# A minibinder for phosphopantetheine adenylyltransferase, residue by residue

A phenylalanine on a strand of bacterial phosphopantetheine adenylyltransferase offers a binder both a backbone to pair with and an aromatic ring to lean against. The starting minibinder, 63 residues long, runs its first strand alongside that target strand and rests its first helix beside it.

Target sequence: MTRALYPGSFDPIHNGHIDIATRASAIFDELVLAIYDAPPKKKLLFTTEERLALAHEALAHLPNVNVITFTGLQVDCARQAEADVVVRGLRNVADFEYEYQIGSANRQLARNIELCCLFCNGEFSYLSATILKEVAGLGGDVSAWAPPHVQAALEVRFAELQAPPPPPTPSKGRSSKLAHHG

Starting binder: PSRIEILKETLIALVEAGYEEFATFIEGNTLYAALFENRDPDRFERIVRRIAEENGLDVEIIR

Modelled complex:
């Protein structure tokens, strides 16, 4: 039985991640999608609990996929999950040198954990959580890039971030950027 | 060569041959590869087998 680990921030999970998870779930007997819990020096849009819930719902249709959170090193997470392989998604050959260096370091720390290179240069090859969040934050339509529940979470979060501060104020000068009826 | 170097060689060979949707990994003494597109699966297999043979590995094509 082969168990694979797919680690990442998933802030939030999007259709590119779901595509990789779906393909990995077809290769391996089990897939563990592992979400970094509060990674140091990262500014995340969603809390760990929110990212876990969003990913759990997005992947619920895949019976051999489990979603967990972790802290610390990916190799420690893989060991604790009893995963034999770590999945890395690649969109082009140019990113391989970075993945090669990470894979070499991980193998020195845990010699029994292997790297799966999952190359997918298709519809979602240009999609990143950064691009998704930028477009959603500007009010753009992201329905092609994320499931409806993830889109809804993005809309709520950006409405919260763009809500005007409590007004001081006078009857003029304030924008009508109110989220209440938009 | 290390397993990571063999994976790099496999990735480069498959991308240079024009494959866009696949996975590859090594477990035990076996080089695995899966093809997620319909393009020339026989050539895909021949590339992966050549690399496995050159590196002393068994080969398995996941269908």
């Amino acid at each position: 039985m082969t168990r694979a680990l797919y680690p990442g921030s998933f802030d939030p999970i999007h259709n590119g991640h779901i595509d990789i998870a779906t393909r990995a779930s077809a290769i391996f007997d089990e897939l563990v999608l592992a979400i970094y819990d509060a990674p140091p020096k990262k500014k995340l849009l969603f809390t760990t609990e929110e990212r876990l819930a969003l990913a759990h719902e997005a992947l619920a249709h895949l019976p051999n996929v489990n979603v967990i959170t972790f802290t610390g090193l990916q190799v420690d997470c893989a060991r604790q999950a009893e995963a034999d392989v770590v999945v890395r998604g690649l969109r082009n050959v140019a990113d391989f040198e970075y993945e090669y260096q990470i894979g070499s370091a991980n193998r020195q720390l845990a010699r029994n954990i292997e790297l799966c290179c999952l190359f997918c240069n298709g519809e979602f090859s240009y999609l990143s959580a950064t691009i998704l969040k930028e477009v959603a934050g500007l009010g753009g339509d992201v329905s092609a890039w994320a499931p409806p529940h993830v889109q809804a979470a993005l809309e709520v979060r950006f409405a919260e971030l763009q809500a005007p501060p409590p007004p001081p104020t006078p009857s003029k000068g304030r924008s009508s950027k109110l989220a209440h009826h938009g | 060569p290390s397993r990571i170097e063999i994976l790099k060689e496999t990735l480069i060979a498959l991308v240079e041959a024009g494959y866009e949707e696949f996975a590859t990994f090594i477990e035990g003494n076996t080089l695995y590869a899966a093809l997620f597109e319909n393009r020339d699966p026989d050539r895909f297999e021949r590339i992966v087998r050549r690399i496995a043979e050159e590196n002393g590995l068994d080969v398995e094509i996941i269908r």

Every structure and every effect on binding described here comes from computation, with no experiment behind it. Each trial alters the running best, initially the starting binder, and is compared with it. Replacements are always in the binder.

## The paired strands and their surroundings

Problem: What does histidine in place of Phe22 do to binding?

Solution: It greatly weakens predicted binding. Phe22, on the binder's first strand, forms a backbone hydrogen bond with the target's Phe119 and also lies against that residue. With histidine, the binder has no reliably modelled position on the target. Histidine can make the same backbone bond, so its smaller, more polar ring is the likely cause.

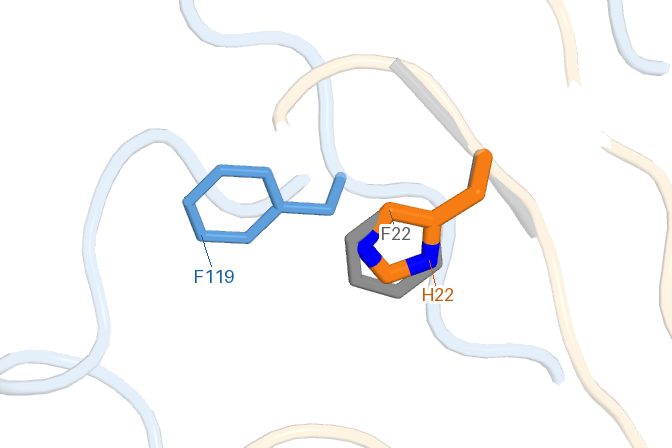
Histidine (orange) in place of Phe22 (gray), laid onto the earlier pose, with the target's Phe119 in blue. Throughout, dashed lines are the polar contacts of just the one model drawn; the discussion ignores those that don't recur across predictions.

Problem: Does alanine in place of Ile62 help, hurt or make no difference?

Solution: It hurts, by prediction. Ile62, in a loop at the binder's end, only grazes the target's Ile27, and alanine keeps no consistent contact. So light a touch hardly explains the decline, though isoleucine may also support the binder's own fold.

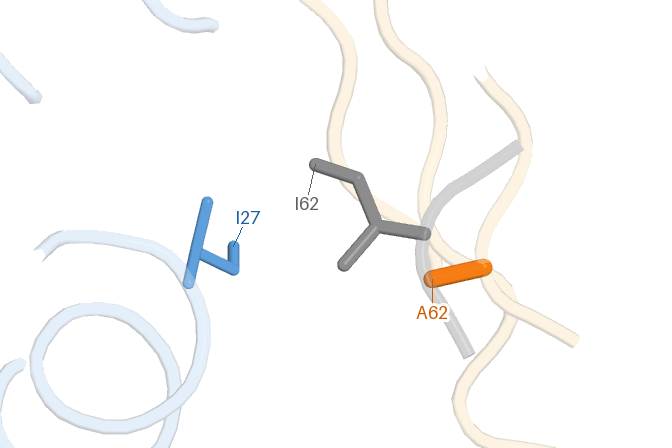
Alanine in place of Ile62, with the target's Ile27.

Problem: If we put glutamate in place of Leu11, should we expect the binder to improve?

Solution: No, expect a steep decline. From the first helix, Leu11 nestles against the target's Leu90, Phe96 and Phe119. The glutamate variant cannot be placed with confidence, probably because burying a charge among these hydrophobic side chains costs too much.

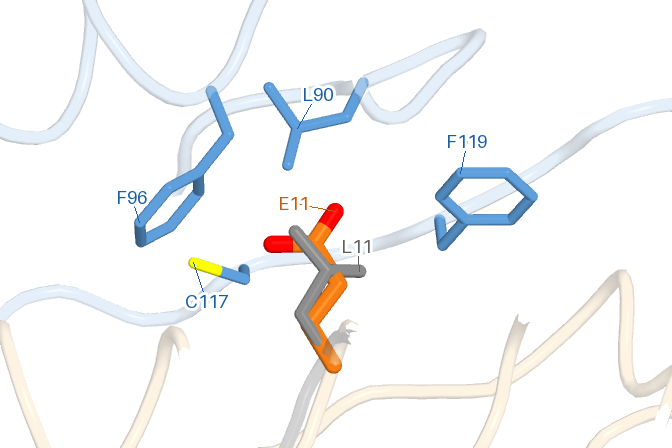
Glutamate in place of Leu11, laid onto the earlier pose, with the target's Leu90, Phe96 and Phe119.

Problem: What do tyrosine in place of Glu20 and leucine in place of Phe25 together do to binding?

Solution: They weaken it in the model. In the loop before the first strand, Tyr20 keeps the backbone hydrogen bond to the target's Asn121 and adds packing there. On the strand, Phe25 meets the target's Ile27, Phe28 and Cys116, whereas leucine trades Ile27 for the target's Val85. The binder's Ala34 also loses Ile27. Poorer coverage of that residue is a plausible cause, but this trial cannot separate the replacements.

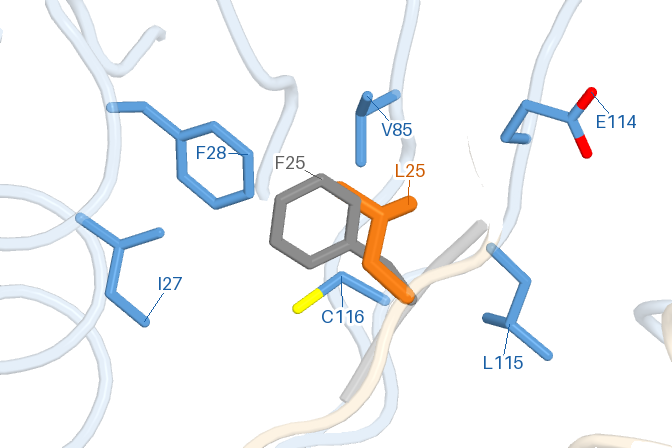
Leucine in place of Phe25, with the target's Ile27, Phe28, Val85 and Cys116.

Problem: Is phenylalanine in place of Leu7 helpful, harmful or neutral?

Solution: It is predicted to be harmful. Leu7, in the first helix, brushes the target's Phe96 and Leu115, and the larger ring presses against both. The binder's Ile4 and Lys8 gain packing with the target's Ala105 and Glu97, respectively, but its Leu11 loses the target's Phe119. The extra bulk may shift the helix into a poorer fit.

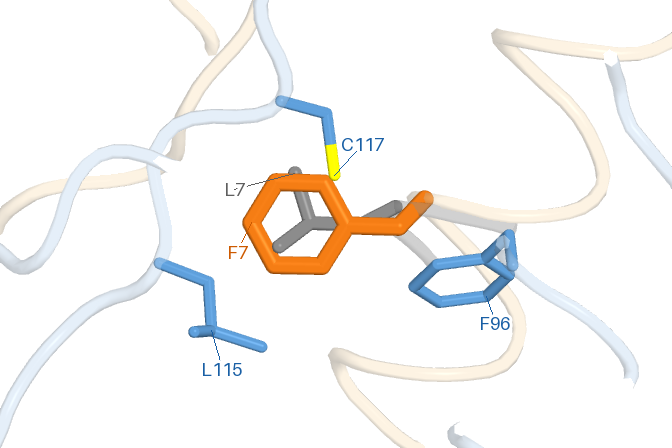
Phenylalanine in place of Leu7, with the target's Phe96, Leu115 and Cys117.

## Along the binder's first strand

Problem: With isoleucine in place of Thr24, should we expect a better binder?

Solution: Yes, improvement is expected. Thr24 forms a backbone hydrogen bond with the target's Cys117, and isoleucine keeps it while also packing against the cysteine. Both side chains are beta-branched and suit a strand, so the gain plausibly comes from the added nonpolar surface. Ile24 joins the running best.

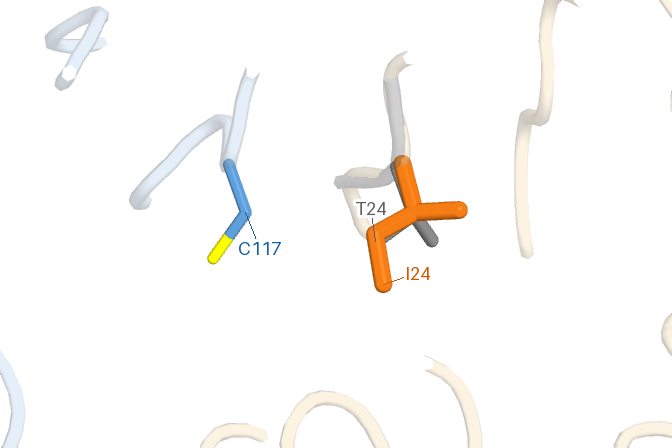
Isoleucine in place of Thr24, with the target's Cys117.

Problem: What does leucine in place of Glu27 do to binding?

Solution: It sharply weakens computed binding. Glu27, on the first strand, lies near the target's Asp84, and removing one of these negative charges might seem attractive. Yet the variant finds no dependable binding position, a result the contacts do not explain. The running best keeps Glu27.

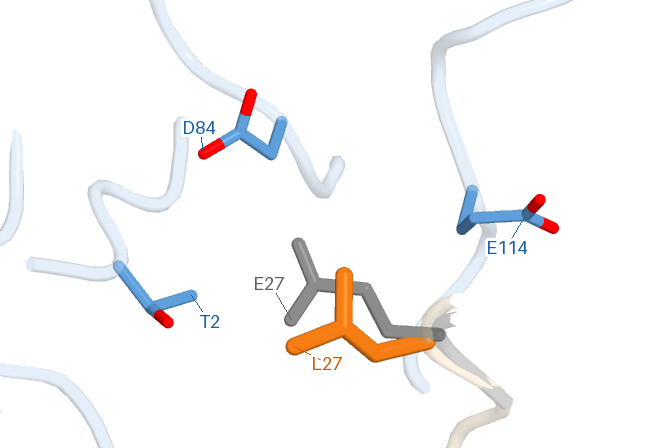
Leucine in place of Glu27, laid onto the earlier pose, with the target's Thr2, Asp84 and Glu114.

Problem: Does leucine in place of Phe25, on its own, help, hurt or change nothing?

Solution: It hurts predicted binding badly. Phe25 spans the target's Ile27, Phe28 and Cys116, and with leucine the binder's placement becomes uncertain. The broad ring probably covers this hydrophobic patch in a way that a smaller, branched side chain cannot.

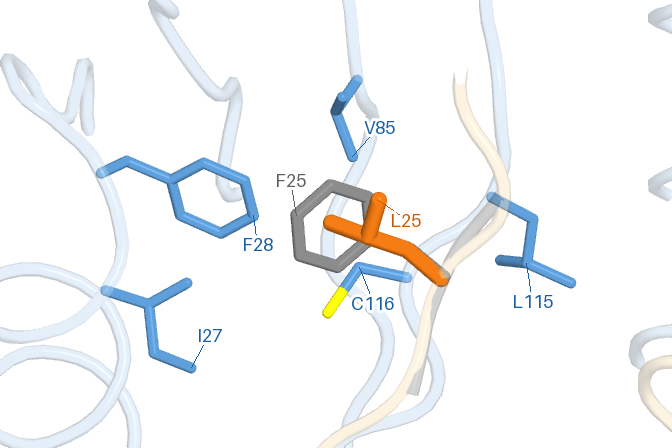
Leucine in place of Phe25, laid onto the earlier pose, with the target's Ile27, Phe28 and Cys116.

## Around the target's Phe119

Problem: If we introduce isoleucine in place of Val15 and tryptophan in place of Phe22, should the binder improve?

Solution: Yes, it is expected to. Val15, in the first helix, touches the target's Val93 and Phe119, while isoleucine retains only Phe119. Trp22 preserves both the backbone bond and the packing with Phe119. The binder's Leu11 exchanges Phe119 for Val93, its Ile4 leaves the target's Gly103, and its Arg3 no longer sits near the target's like-charged Arg107. The larger side chains may fill the space around Phe119 better, though neither earns separate credit here. Both enter the running best.

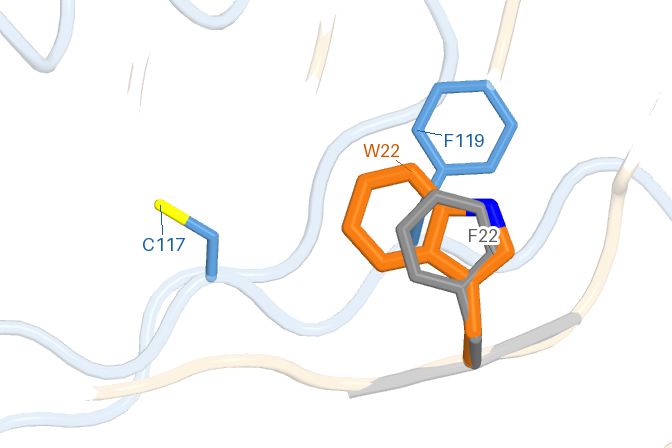
Tryptophan in place of Phe22, with the target's Cys117 and Phe119.

Problem: What happens to binding with phenylalanine back in place of Trp22?

Solution: Modelled binding weakens. Either residue pairs with the backbone of the target's Phe119 and packs against it. With phenylalanine, the binder's Leu11 even regains Phe119, and its Lys8 adds packing with the target's Glu97, so the contacts do not account for the loss. Because Ile15 is unchanged, this trial isolates a benefit of tryptophan, perhaps from its wider ring surface. Trp22 stays.

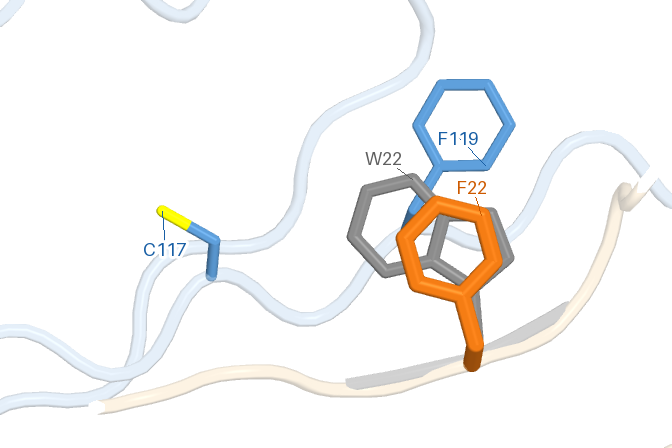
Phenylalanine in place of Trp22, with the target's Cys117 and Phe119.

## The start of the helix and the far end of the strand

Problem: How does leucine in place of Ile4 rate: helpful, harmful or neutral?

Solution: Neutral, by prediction. Ile4, early in the first helix, rests against the target's Phe96 and Tyr100. Leucine keeps Tyr100, gives up Phe96 and reaches the target's Gly103 and Leu115. This looks like an even exchange of nonpolar contacts, and the running best keeps Ile4.

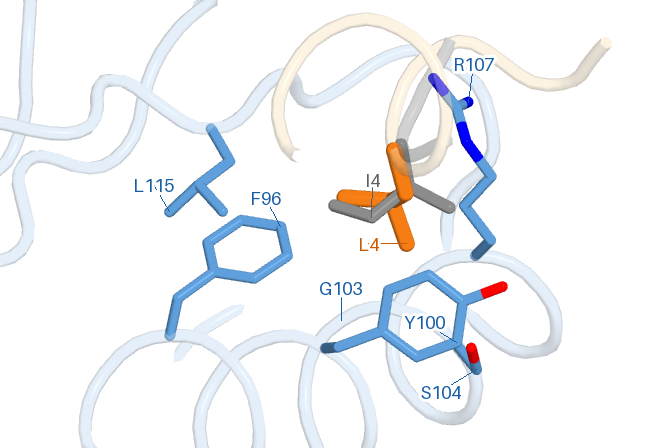
Leucine in place of Ile4, with the target's Phe96, Tyr100, Gly103 and Leu115.

Problem: If we put leucine in place of Glu27 in the present running best, should we expect improvement?

Solution: Yes, a gain is predicted. Glutamate's like-charge pairing with the target's Asp84 disappears, and leucine lightly brushes the target's Thr2, Asp84, Val85 and Glu114. The binder's Ile4 loses the target's Phe96. Relief of repulsion may contribute, but it cannot be the whole explanation, since the same replacement fares very poorly without Ile15 and Trp22. Its effect appears to depend on the surrounding design. Leu27 is carried forward.

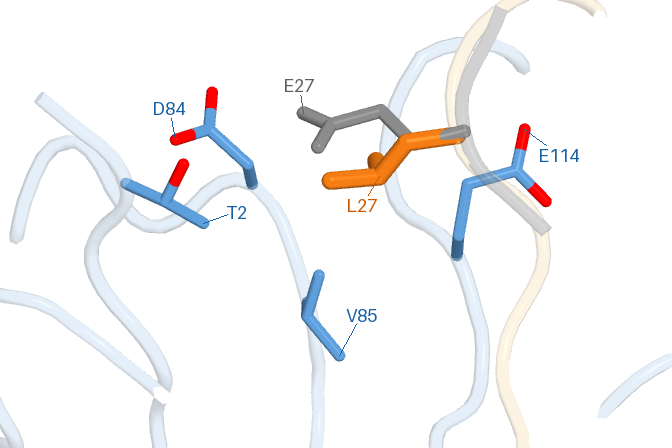
Leucine in place of Glu27, with the target's Thr2, Asp84, Val85 and Glu114.

Problem: With Leu27 present in the binder, what does leucine in place of Ile4 do to binding?

Solution: Nothing notable; predicted binding holds steady. Ile4 now packs only against the target's Tyr100, while leucine also reaches the target's Gly103, Ser104, Arg107 and Leu115. The binder's Leu7 gains packing with Leu115, and its Glu21 loses packing with the target's Arg23. Wider contact brings no computed advantage, and Ile4 remains.

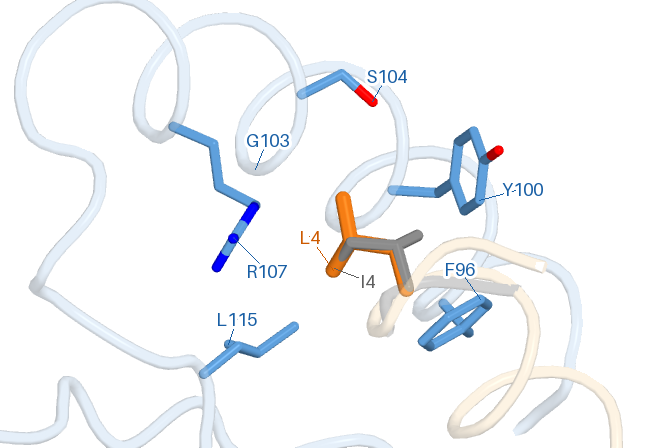
Leucine in place of Ile4, with the target's Tyr100, Gly103, Ser104, Arg107 and Leu115.

## The loop and the flanks of the paired strands

Problem: Do lysine in place of Glu20 and leucine in place of Phe25 together help, hurt or make no difference?

Solution: They hurt severely in the prediction. Glu20 lies against the target's Asn121 and bonds to its backbone, while Phe25 covers the target's Ile27, Phe28 and Cys116. The variant yields no trustworthy arrangement of the complex. Leu25 is the natural suspect, since every variant carrying it declines, but the lysine's share is unknown.

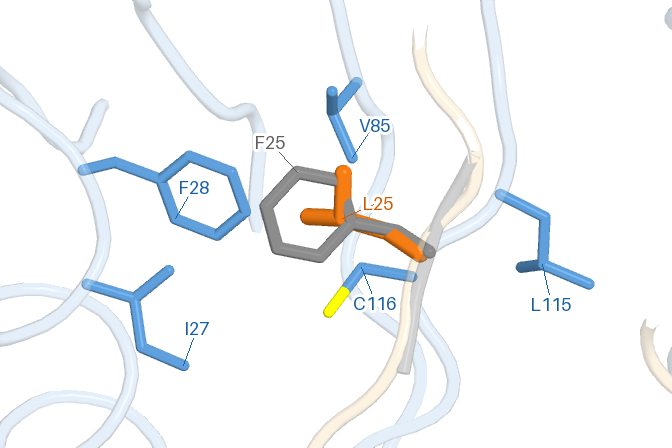
Leucine in place of Phe25, laid onto the earlier pose, with the target's Ile27, Phe28, Val85 and Cys116.

Problem: Should we expect phenylalanine in place of Lys8 to improve the binder?

Solution: No, expect a large decline. Lys8, in the first helix, lies along the target's Phe96 and forms a salt bridge with the target's Glu97. With phenylalanine, no convincing binding position emerges. Lysine's flexible carbon chain and charged tip seem suited to this mixed surface, whereas a rigid ring cannot form the bridge and may crowd its neighbours.

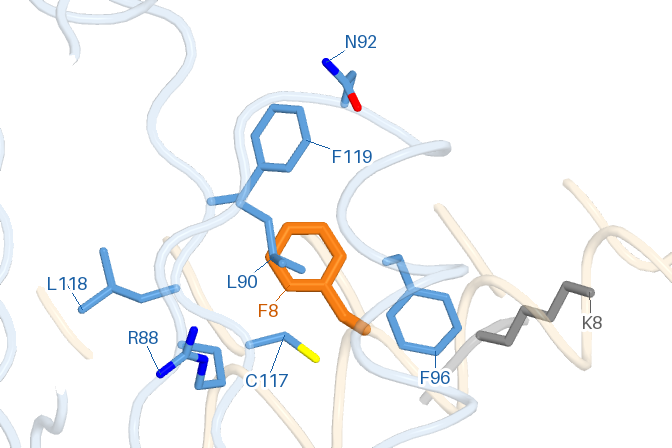
Phenylalanine in place of Lys8, laid onto the earlier pose, with the target's Leu90, Phe96 and Phe119.

## The whole interface

The overall best design has isoleucine in place of Val15, tryptophan in place of Phe22, isoleucine in place of Thr24 and leucine in place of Glu27. It is predicted to bind far better than the starting binder, and its interface is modelled with confidence.

Final binder: PSRIEILKETLIALIEAGYEEWAIFILGNTLYAALFENRDPDRFERIVRRIAEENGLDVEIIR

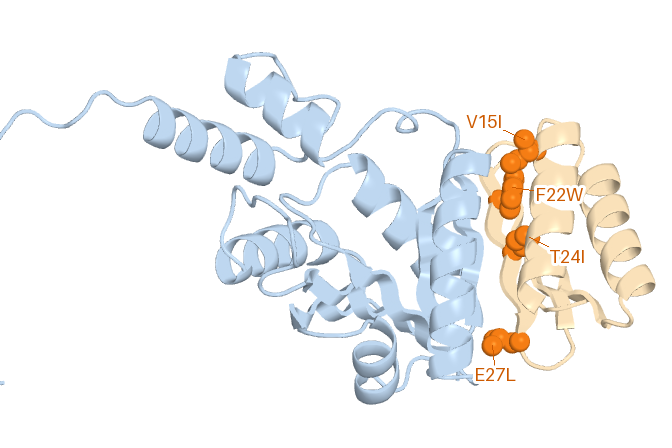
The final complex, with the target pale blue, the binder pale orange and the side chains that differ from the start as orange spheres.

The predictions favor a binder whose backbone at positions 20, 22 and 24 pairs with the target's Asn121, Phe119 and Cys117, with hydrophobic side chains along the strand. Position 22 does best with a large aromatic ring, tryptophan ahead of phenylalanine. Position 24 prefers isoleucine to threonine, although its added packing with Cys117 is not evident in the final model. Position 25 favors phenylalanine against the target's Ile27, Phe28 and Cys116. Nearby, the binder's Ala34 and Phe36 also cover Ile27, and its Glu21 forms a salt bridge with the target's Arg23, though these positions are untested.

On the helix, the predictions favor hydrophobic Leu11 against the target's Val93 and Phe96, and Lys8 across the target's Phe96 and Glu97. Ile15 meets the target's Phe119, Arg3 pairs with the target's Glu114, and position 4 accepts isoleucine or leucine against the target's Tyr100. Back on the strand, leucine at position 27 is favored only in the design that already has Ile15 and Trp22.

The predictions argue against histidine at binder position 22, glutamate at 11, leucine at 25, phenylalanine at 7 or 8, and alanine at 62. They favor keeping the hydrophobic cover on both sides of the paired strands, and they do not reliably reward a side chain just for touching more of the target.